Redesigning a minibinder against an HD/PDEase domain protein

The target is an HD/PDEase domain-containing protein from Phycisphaerae.

Target sequence: MTLFSADGMPGGRVVGAEGAFFQEAVNYAARAHRSQLRKDGNTPYVAHVVRCAMTVSWVFGCDDKLAILAAILHDTIEDTTTDYDDIAERFGVGVADCVAALTKNMAMPELPREREYDQRIASGPWQARLVKLADVYENLCDLGDMPAEQRAKKTSDALDRARRALKLAQGERASNAAIARGCEALEKLVATF

Starting binder: MTAEELVKVFEEKLKEDKRFKPVRKPRSKRKYKSFKYVFKDDEDNPKGVLNINLGYAPDIKSEEEAKEIAKEAMEYLKKKKKKK

The two are predicted to dock like this:
């Protein structure tokens, strides 16, 4: 069984491992998000997208390659100089469409922007909805380091975003096992708040 | 407003402040065409990216409203912001 590429010897090469499909995406995201930090002002932003991909695979039990690639790349169009065509050329139009569905249009006022964003996720590929579940899951996990006086409002906002993500995915729970597991995992996390 | 009119208004406003630098814009084959500007501080350090996505519905009823939205987007980036 070959689940990853393994080559520990000098002069060796990565050899034929299906599990290596994410290597280029992680490299790309790390370079695209270089100099960007999480809201703690210290942790490189690429940690967020890697944790989202791990949430899809480890927590939601989903091995769909498109979903994992989209999770790694989901903020590149929004927050970096990456364009749709950059993703389509490197990772395929399926991944690019998913990332585009997850990209807010910052040239809109906030309320219409949030509505348009939800509509694109609702009408986009199912992987976009799964990645959104992972995104809000990761953000909820990240709340534990906040000061208590800020935590109540930030938690309320994060819970509202989690409930929006669940609502967008709800119609697929009966027909899509990854969505069902993602919704269940997020519901369990929300219940701890 | 049409998507073309909106783009023109945003481009005109962004040109008013030289700290907004256009990223070379490849032609998009999809309906979610976007333009990008990097905002740089007075020391030429990148501070953020403004992504202008043409795919949203035109709630915008006038050129004056579009100018205000462009101004708001530019002011958002001029304020130092931590990523999420």
């Amino acid at each position: 069984m070959t689940l990853f590429s393994a080559d520990g010897m000098p002069g060796g090469r990565v050899v034929g491992a299906e599990g290596a499909f994410f290597q280029e995406a992680v490299n790309y995201a790390a370079r695209a998000h270089r100099s960007q930090l999480r809201k703690d002002g210290n942790t490189p932003y690429v940690a967020h997208v890697v944790r989202c991909a791990m949430t899809v695979s480890w927590v939601f039990g989903c091995d769909d390659k498109l979903a994992i690639l989209a999770a790694i790349l989901h903020d590149t169009i929004e927050d970096t100089t990456t364009d749709y065509d950059d993703i389509a050329e490197r990772f395929g139009v399926g991944v690019a469409d998913c990332v585009a569905a997850l990209t807010k249009n910052m040239a809109m006022p906030e309320l219409p922007r949030e509505r348009e964003y939800d509509q694109r996720i609702a009408s986009g590929p199912w992987q976009a909805r799964l990645v959104k579940l992972a995104d809000v899951y990761e953000n909820l996990c990240d709340l534990g380091d906040m000061p208590a006086e800020q935590r109540a409002k930030k938690t309320s906002d994060a819970l509202d975003r989690a409930r929006r993500a669940l609502k967008l995915a709800q119609g697929e729970r009966a027909s899509n096992a990854a969505i069902a597991r993602g919704c269940e995992a997020l519901e369990k996390l929300v219940a701890t708040f | 407003m049409t998507a073309e009119e909106l783009v023109k208004v945003f481009e005109e406003k962004l040109k008013e402040d030289k700290r907004f630098k256009p990223v070379r814009k490849p032609r998009s084959k999809r309906k979610y065409k976007s333009f990008k500007y990097v905002f740089k501080d007075d020391e030429d350090n990148p501070k953020g990216v403004l992504n202008i996505n043409l795919g949203y519905a035109p709630d915008i009823k006038s050129e004056e409203e579009a100018k205000e939205i462009a101004k708001e987007a530019m002011e958002y980036l001029k304020k130092k912001k931590k990523k999420k």

Every structure and every effect of a sequence change described here is predicted by computer, not measured.

The first variant makes two swaps in the binder, S34->Q and K84->N. S34, on the second strand, grazes target D83, while K84, at the tail, rests on target Y45 and forms a salt bridge with D75. Between the starting design and this variant, neither is predicted to be the better binder. Q34 only skims the target and N84 has no lasting contact, which suggests that the tail's salt bridge is dispensable here. The starting design remains the incumbent, the best so far and the base for the next variant.

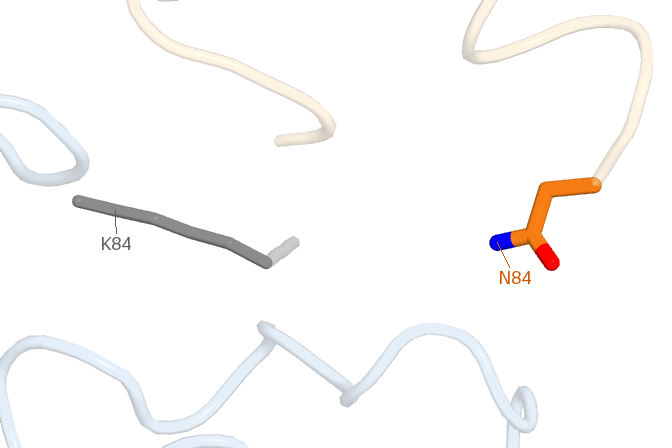
K84->N with the old binder laid onto the new pose, old side chain gray and new orange; target residues, blue in close-ups, are too distant to draw. Only one of the repeated predictions is pictured each time, with dashes for its possible hydrogen bonds; the discussion ignores those that don't recur across predictions.

Next come two loop swaps, R30->Y and P46->V. R30 lies against target Y84, and P46 has no stable partner. Upon these swaps, the complex is predicted to form more readily. Y30 spreads across target Y84, D85, A88 and V93, and binder R27 gains salt bridges to target D83 and D85. V46 stays unengaged, so the broad ring covering this helical surface is the likelier cause, though it is not tested alone. Both swaps carry forward.

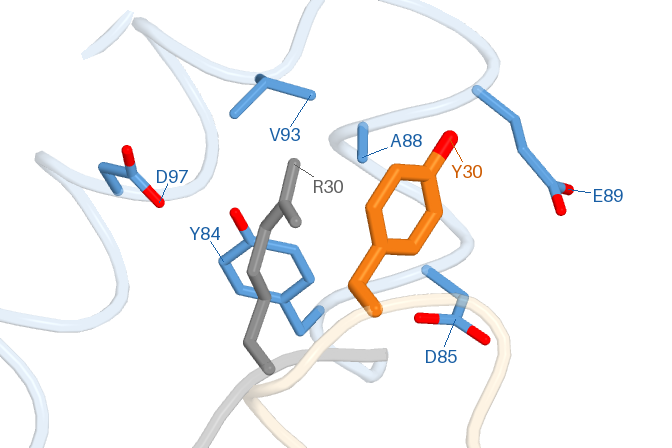
R30->Y beside target Y84, D85, A88, E89 and V93.

E43->K changes a loop residue with no steady hold on the target, and V49->I changes a third-strand residue that sits on target D79 and T80. When both are introduced, the modelled complex is about as tight as before. K43 finds no partner and I49 touches the same pair as the valine, so the extra carbon seems to add little. The incumbent stays.

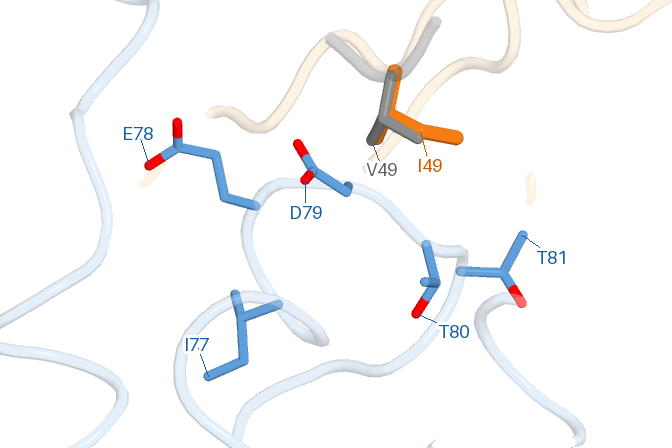
V49->I beside the target loop from I77 to T81.

V49->I, again over target D79 and T80, is now paired with N53->D. N53, on the same strand, has a backbone hydrogen bond to target N105. What follows for predicted binding is no net effect. D53 keeps that bond and adds a salt bridge to target R120, but binder Y56 loses its backbone bond to target N105, and binder I69 comes off target M108. The gains and losses may cancel. Neither swap is kept.

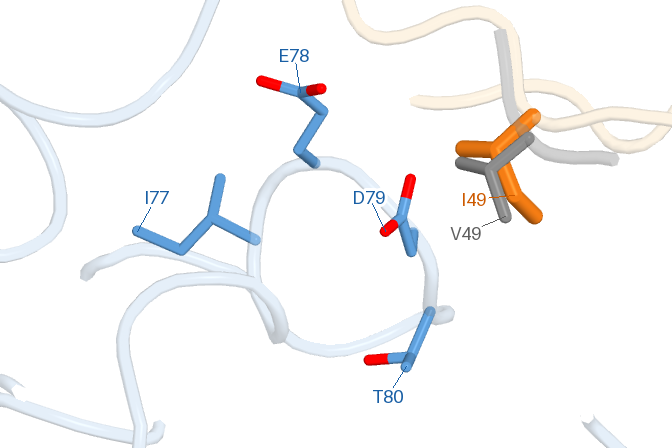
V49->I with target I77, E78, D79 and T80.

Another variant combines I52->P and K83->P. I52, on the third strand, leans on target A107, and K83, in the tail, on target D79. In predicted binding, this variant falls far short of the incumbent and is dropped. No reliable pose emerges, so there are no new contacts to read. A plausible culprit is P52: proline lacks a backbone NH and could distort the strand right where binder N51 pairs with the backbone of target M106.

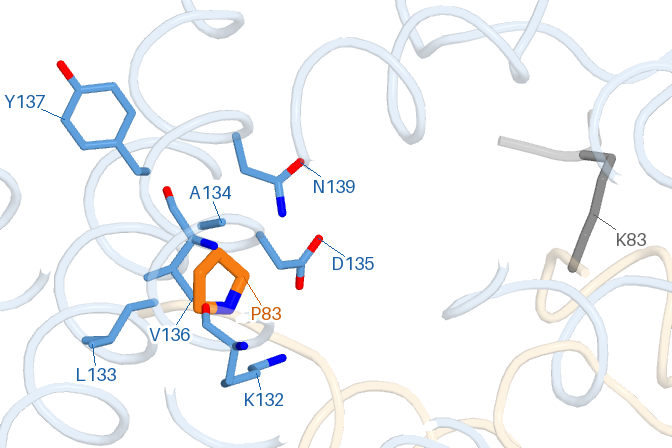
K83->P with the variant laid onto the earlier pose, near target K132 to Y137 and N139.

Y32->L and S34->D alter a loop tyrosine that lies on target Y84 and A100 and the serine that brushes target D83. If the binder takes both swaps, its complex is expected to form far less readily. The variant cannot be placed with confidence, so any explanation is tentative. Leucine gives up the aromatic face, and aspartate would put a negative charge beside the already negative target D83. The incumbent stands.

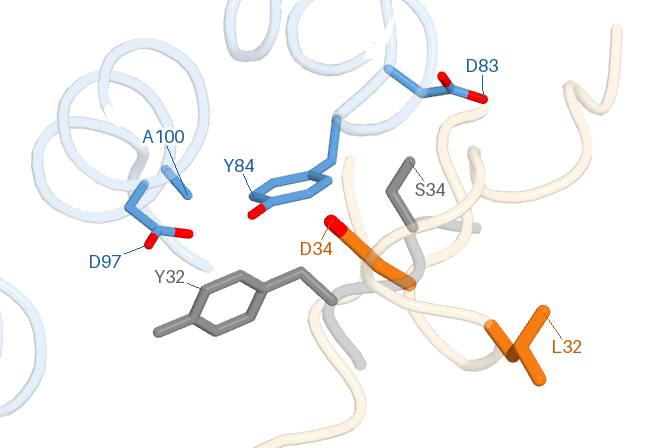
Y32->L and S34->D with the variant laid onto the earlier pose, near target D83, Y84, D97 and A100.

R27->K is then tried with N53->D. In its loop, R27 forms salt bridges with target D83, D85 and D86, while N53 has its backbone bond to target N105. Of the incumbent and this variant, the better predicted binder is the variant, by a wide margin. D53 keeps the bond, settles against target R120 and pairs with its charge. K27 has no persistent contact, but its neighbors S28 and K29 now hydrogen-bond to target D85. Since D53 brought no net gain alongside I49, the benefit may depend on the loop resettling once the arginine is gone. Both swaps join the incumbent.

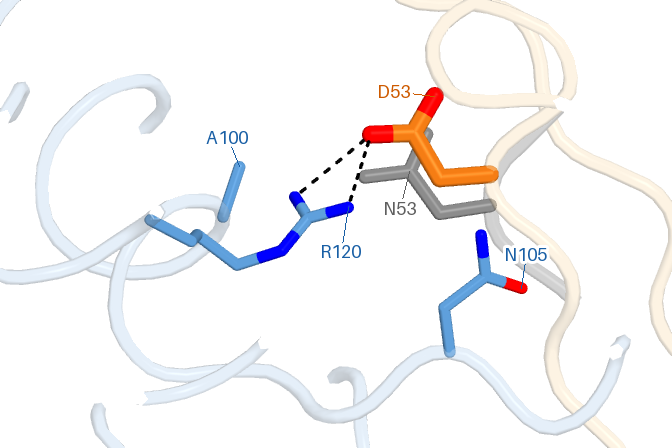
N53->D with target A100, N105 and R120.

The next pair is P22->I and V49->I. P22, on the first strand, has no regular target contact, and V49 now rests on target E78, D79 and T80. With these swaps, the complex is predicted to form much less readily. I22 also finds no partner, I49 shifts to target T80 and T81, and binder V23 loses its hold on that T81. V49->I was tolerated earlier, so the proline may be shaping this part of the binder. Both swaps are discarded.

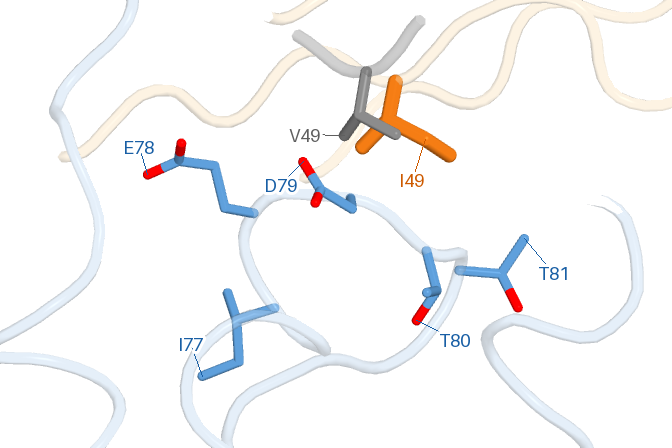
V49->I against target residues I77 to T81.

K27->R restores the loop arginine, together with F39->Y on the second strand. Neither old residue touches the target consistently. When these are introduced, the modelled complex is far weaker. R27 regains its salt bridges to target D83, D85 and D86, Y39 stays unengaged, and binder D53 no longer nestles against target R120. Exposed salt bridges may barely repay the cost of shedding water, and the new hydroxyl could disturb the fold, but the contacts do not explain so large a loss. The incumbent holds.

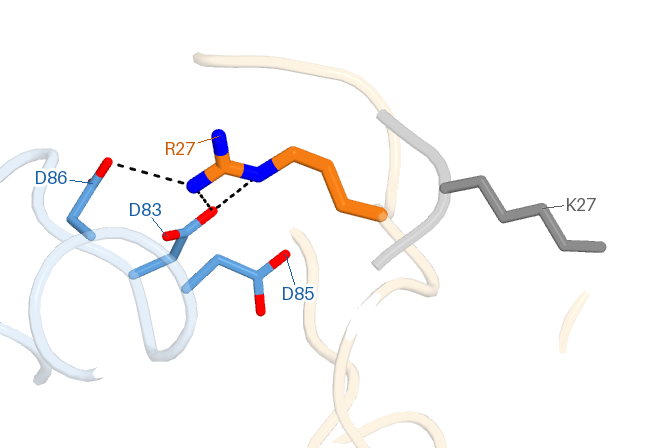
K27->R with target D83, D85 and D86.

K27->R appears again, this time with R19->N, at another loop position without a steady target partner. The predicted consequence for binding is impairment. N19 makes no lasting contact, R27 only grazes target D85, and binder V49 slips off target E78. Both variants that restore the arginine do worse, which points to lysine as the better fit, although each carries a second swap. Neither change is retained.

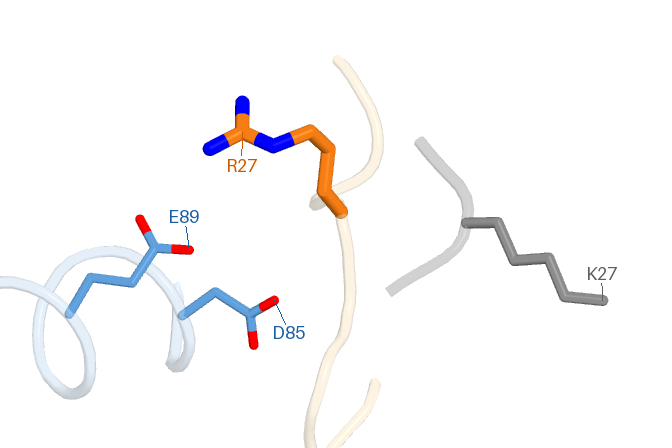
K27->R with the old binder laid onto the new pose, near target D85 and E89.

Y30->Q and Y32->F change neighboring loop tyrosines. Y30 covers target Y84, D85, A88, E89 and V93 and hydrogen-bonds to that E89, while Y32 touches target Y84 and A100. This variant's computed binding trails the incumbent's by a long way. Q30 lets go of the target, F32 keeps only target Y84, and binder K29 loses its links to target D85 and E89. The tyrosines probably help seat the whole loop, and both stay.

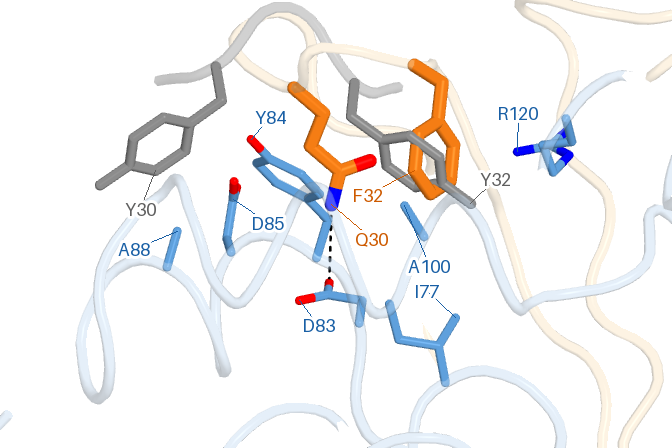
Y30->Q and Y32->F among target residues including D83, Y84, D85, A88 and A100.

Y30->N replaces the same ring on the target helix, while Y56->E replaces a loop tyrosine lying against target E116. If the binder undergoes both, the complex is expected to form far less readily. N30 touches target Y84 and hydrogen-bonds to D85, but no longer reaches target A88, E89 or V93. E56 brings its negative charge close to target E116. Lost coverage and repulsion could each contribute, and the incumbent is unchanged.

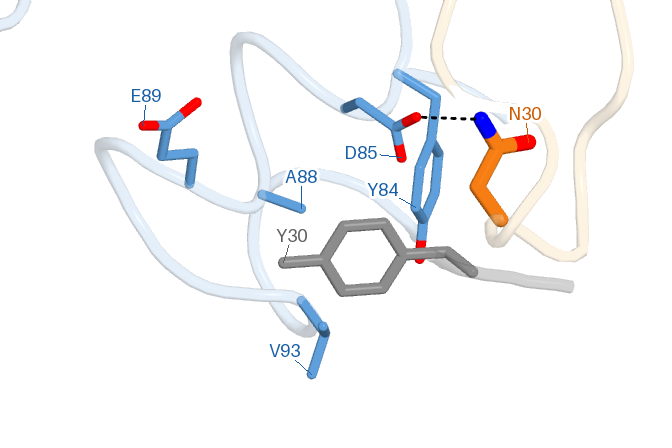
Y30->N with target Y84, D85, A88, E89 and V93.

V49->I is now combined with K84->R. V49 lies along target E78, D79 and T80, and K84 against target Y45. Of the two designs, the incumbent is the better predicted binder, and it stays. I49 adds target T81 to its contacts, but R84 leaves target Y45 and merely brushes R38, and binder D53 stops pressing on target R120. As asparagine was tolerated at position 84, losing the lysine seems an incomplete explanation; the bulkier pair may nudge the pose.

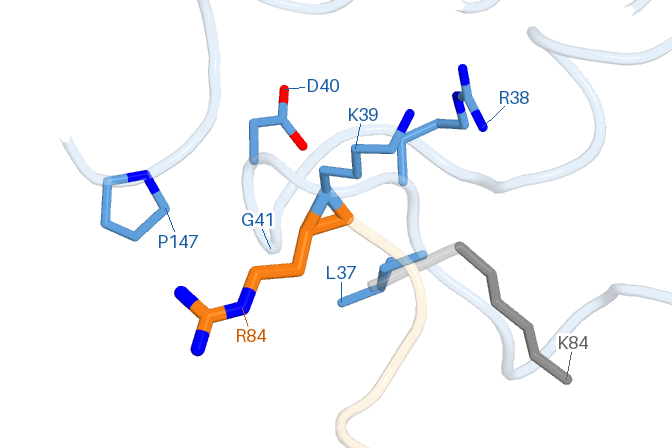
K84->R with the old binder laid onto the new pose, near target L37 to G41 and P147.

V38->A and L50->M fall on the second and third strands, where V38 just reaches target T81 and L50 just reaches target M106. Upon these swaps, the complex is predicted to form more readily. A38 remains a glancing contact, whereas M50 sits properly against target M106. The long, flexible methionine likely suits this hydrophobic spot, though the smaller alanine may help too. This variant becomes the incumbent.

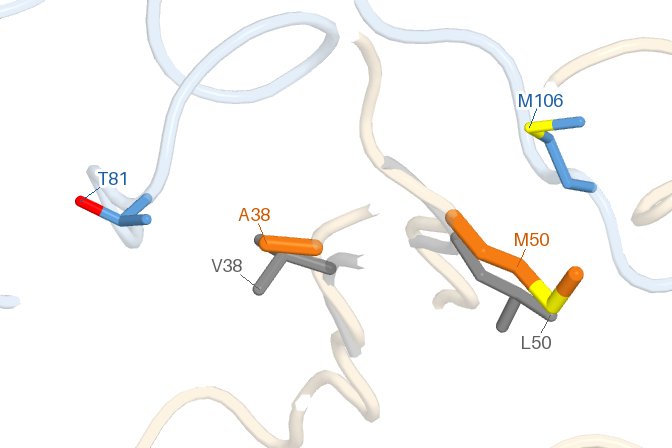
L50->M and V38->A with target T81 and M106.

K29->S and I52->M change a loop lysine paired with target E89 and the strand isoleucine resting on target A107. With both introduced, the modelled complex is weaker. S29 has no stable contact, and binder Y30 loses its hydrogen bond to target E89. M52 still meets target A107, but binder D53 loses its backbone bond to target N105, and binder L77 leaves target M106. Either swap may loosen its neighbors, and neither is kept.

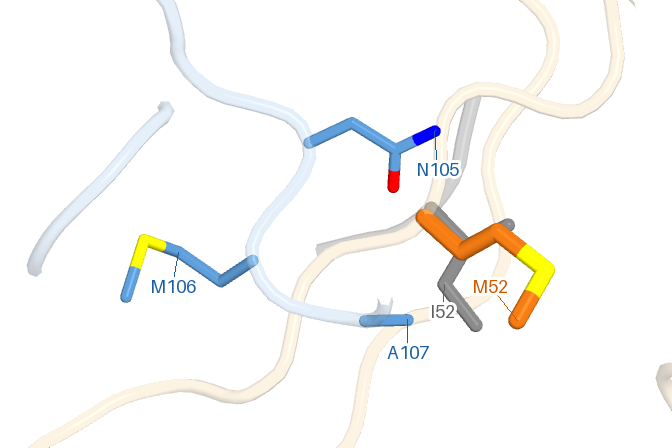
I52->M with target N105, M106 and A107.

V23->L and S34->F replace a loop valine on target T81 and the strand serine, which now hydrogen-bonds to target D83. The predicted result is no net effect on binding. L23 stays on target T81, and F34 reaches target I77, A100 and T103. Binder R24 gains a salt bridge to target D86, while binder K29 and K84 lose theirs to target E89 and D75. The new contacts appear to be traded for old ones, and the incumbent remains.

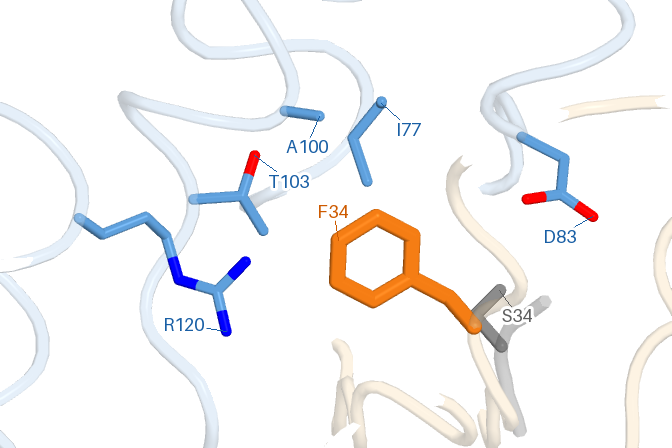
S34->F with target I77, D83, A100, T103 and R120.

The best design overall carries R27->K, R30->Y, V38->A, P46->V, L50->M and N53->D. It is predicted to bind far better than the start, with a confidently modelled interface.

Final binder: MTAEELVKVFEEKLKEDKRFKPVRKPKSKYKYKSFKYAFKDDEDNVKGVMNIDLGYAPDIKSEEEAKEIAKEAMEYLKKKKKKK

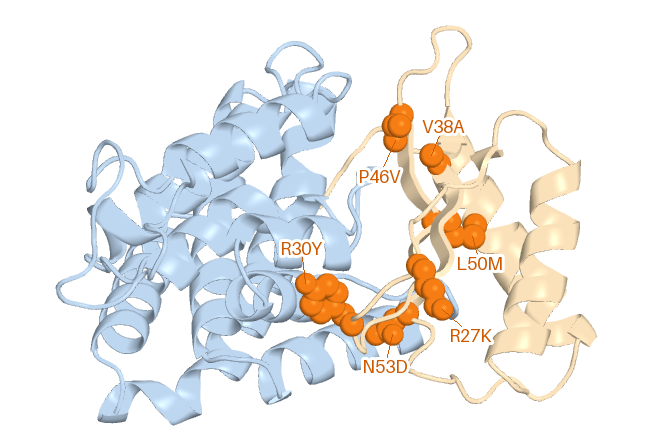
The whole final complex, target pale blue and binder pale orange, with side chains that differ from the start as orange spheres.

The predictions favor a binder that holds two neighboring regions of this target. At the acidic surface around target Y84, they favor tyrosines at binder positions 30 and 32, supported by S28 bonding to target D85 and K29 pairing with target E89. Close by, binder K36, never varied, hydrogen-bonds to the backbone of target I77, T80 and T82. At the target loop from N105 to P109, they favor an intact strand with backbone bonds from binder N51 and D53, methionine at 50 against target M106, and isoleucine at 52 against target A107. The negative charge at 53 complements target R120, with a gain seen only alongside lysine at 27.

They disfavor variants with a polar amide in place of binder Y30, acidic side chains facing target D83 or E116, proline in the contact strand, loss of binder P22 or K29, or arginine restored at 27, though each of these came with a second swap. Binder position 34 tolerates glutamine or phenylalanine, and no variant with extra bulk at 49 comes out ahead. Added contacts seem to help predicted binding only when the tyrosine loop and the contact strand stay seated.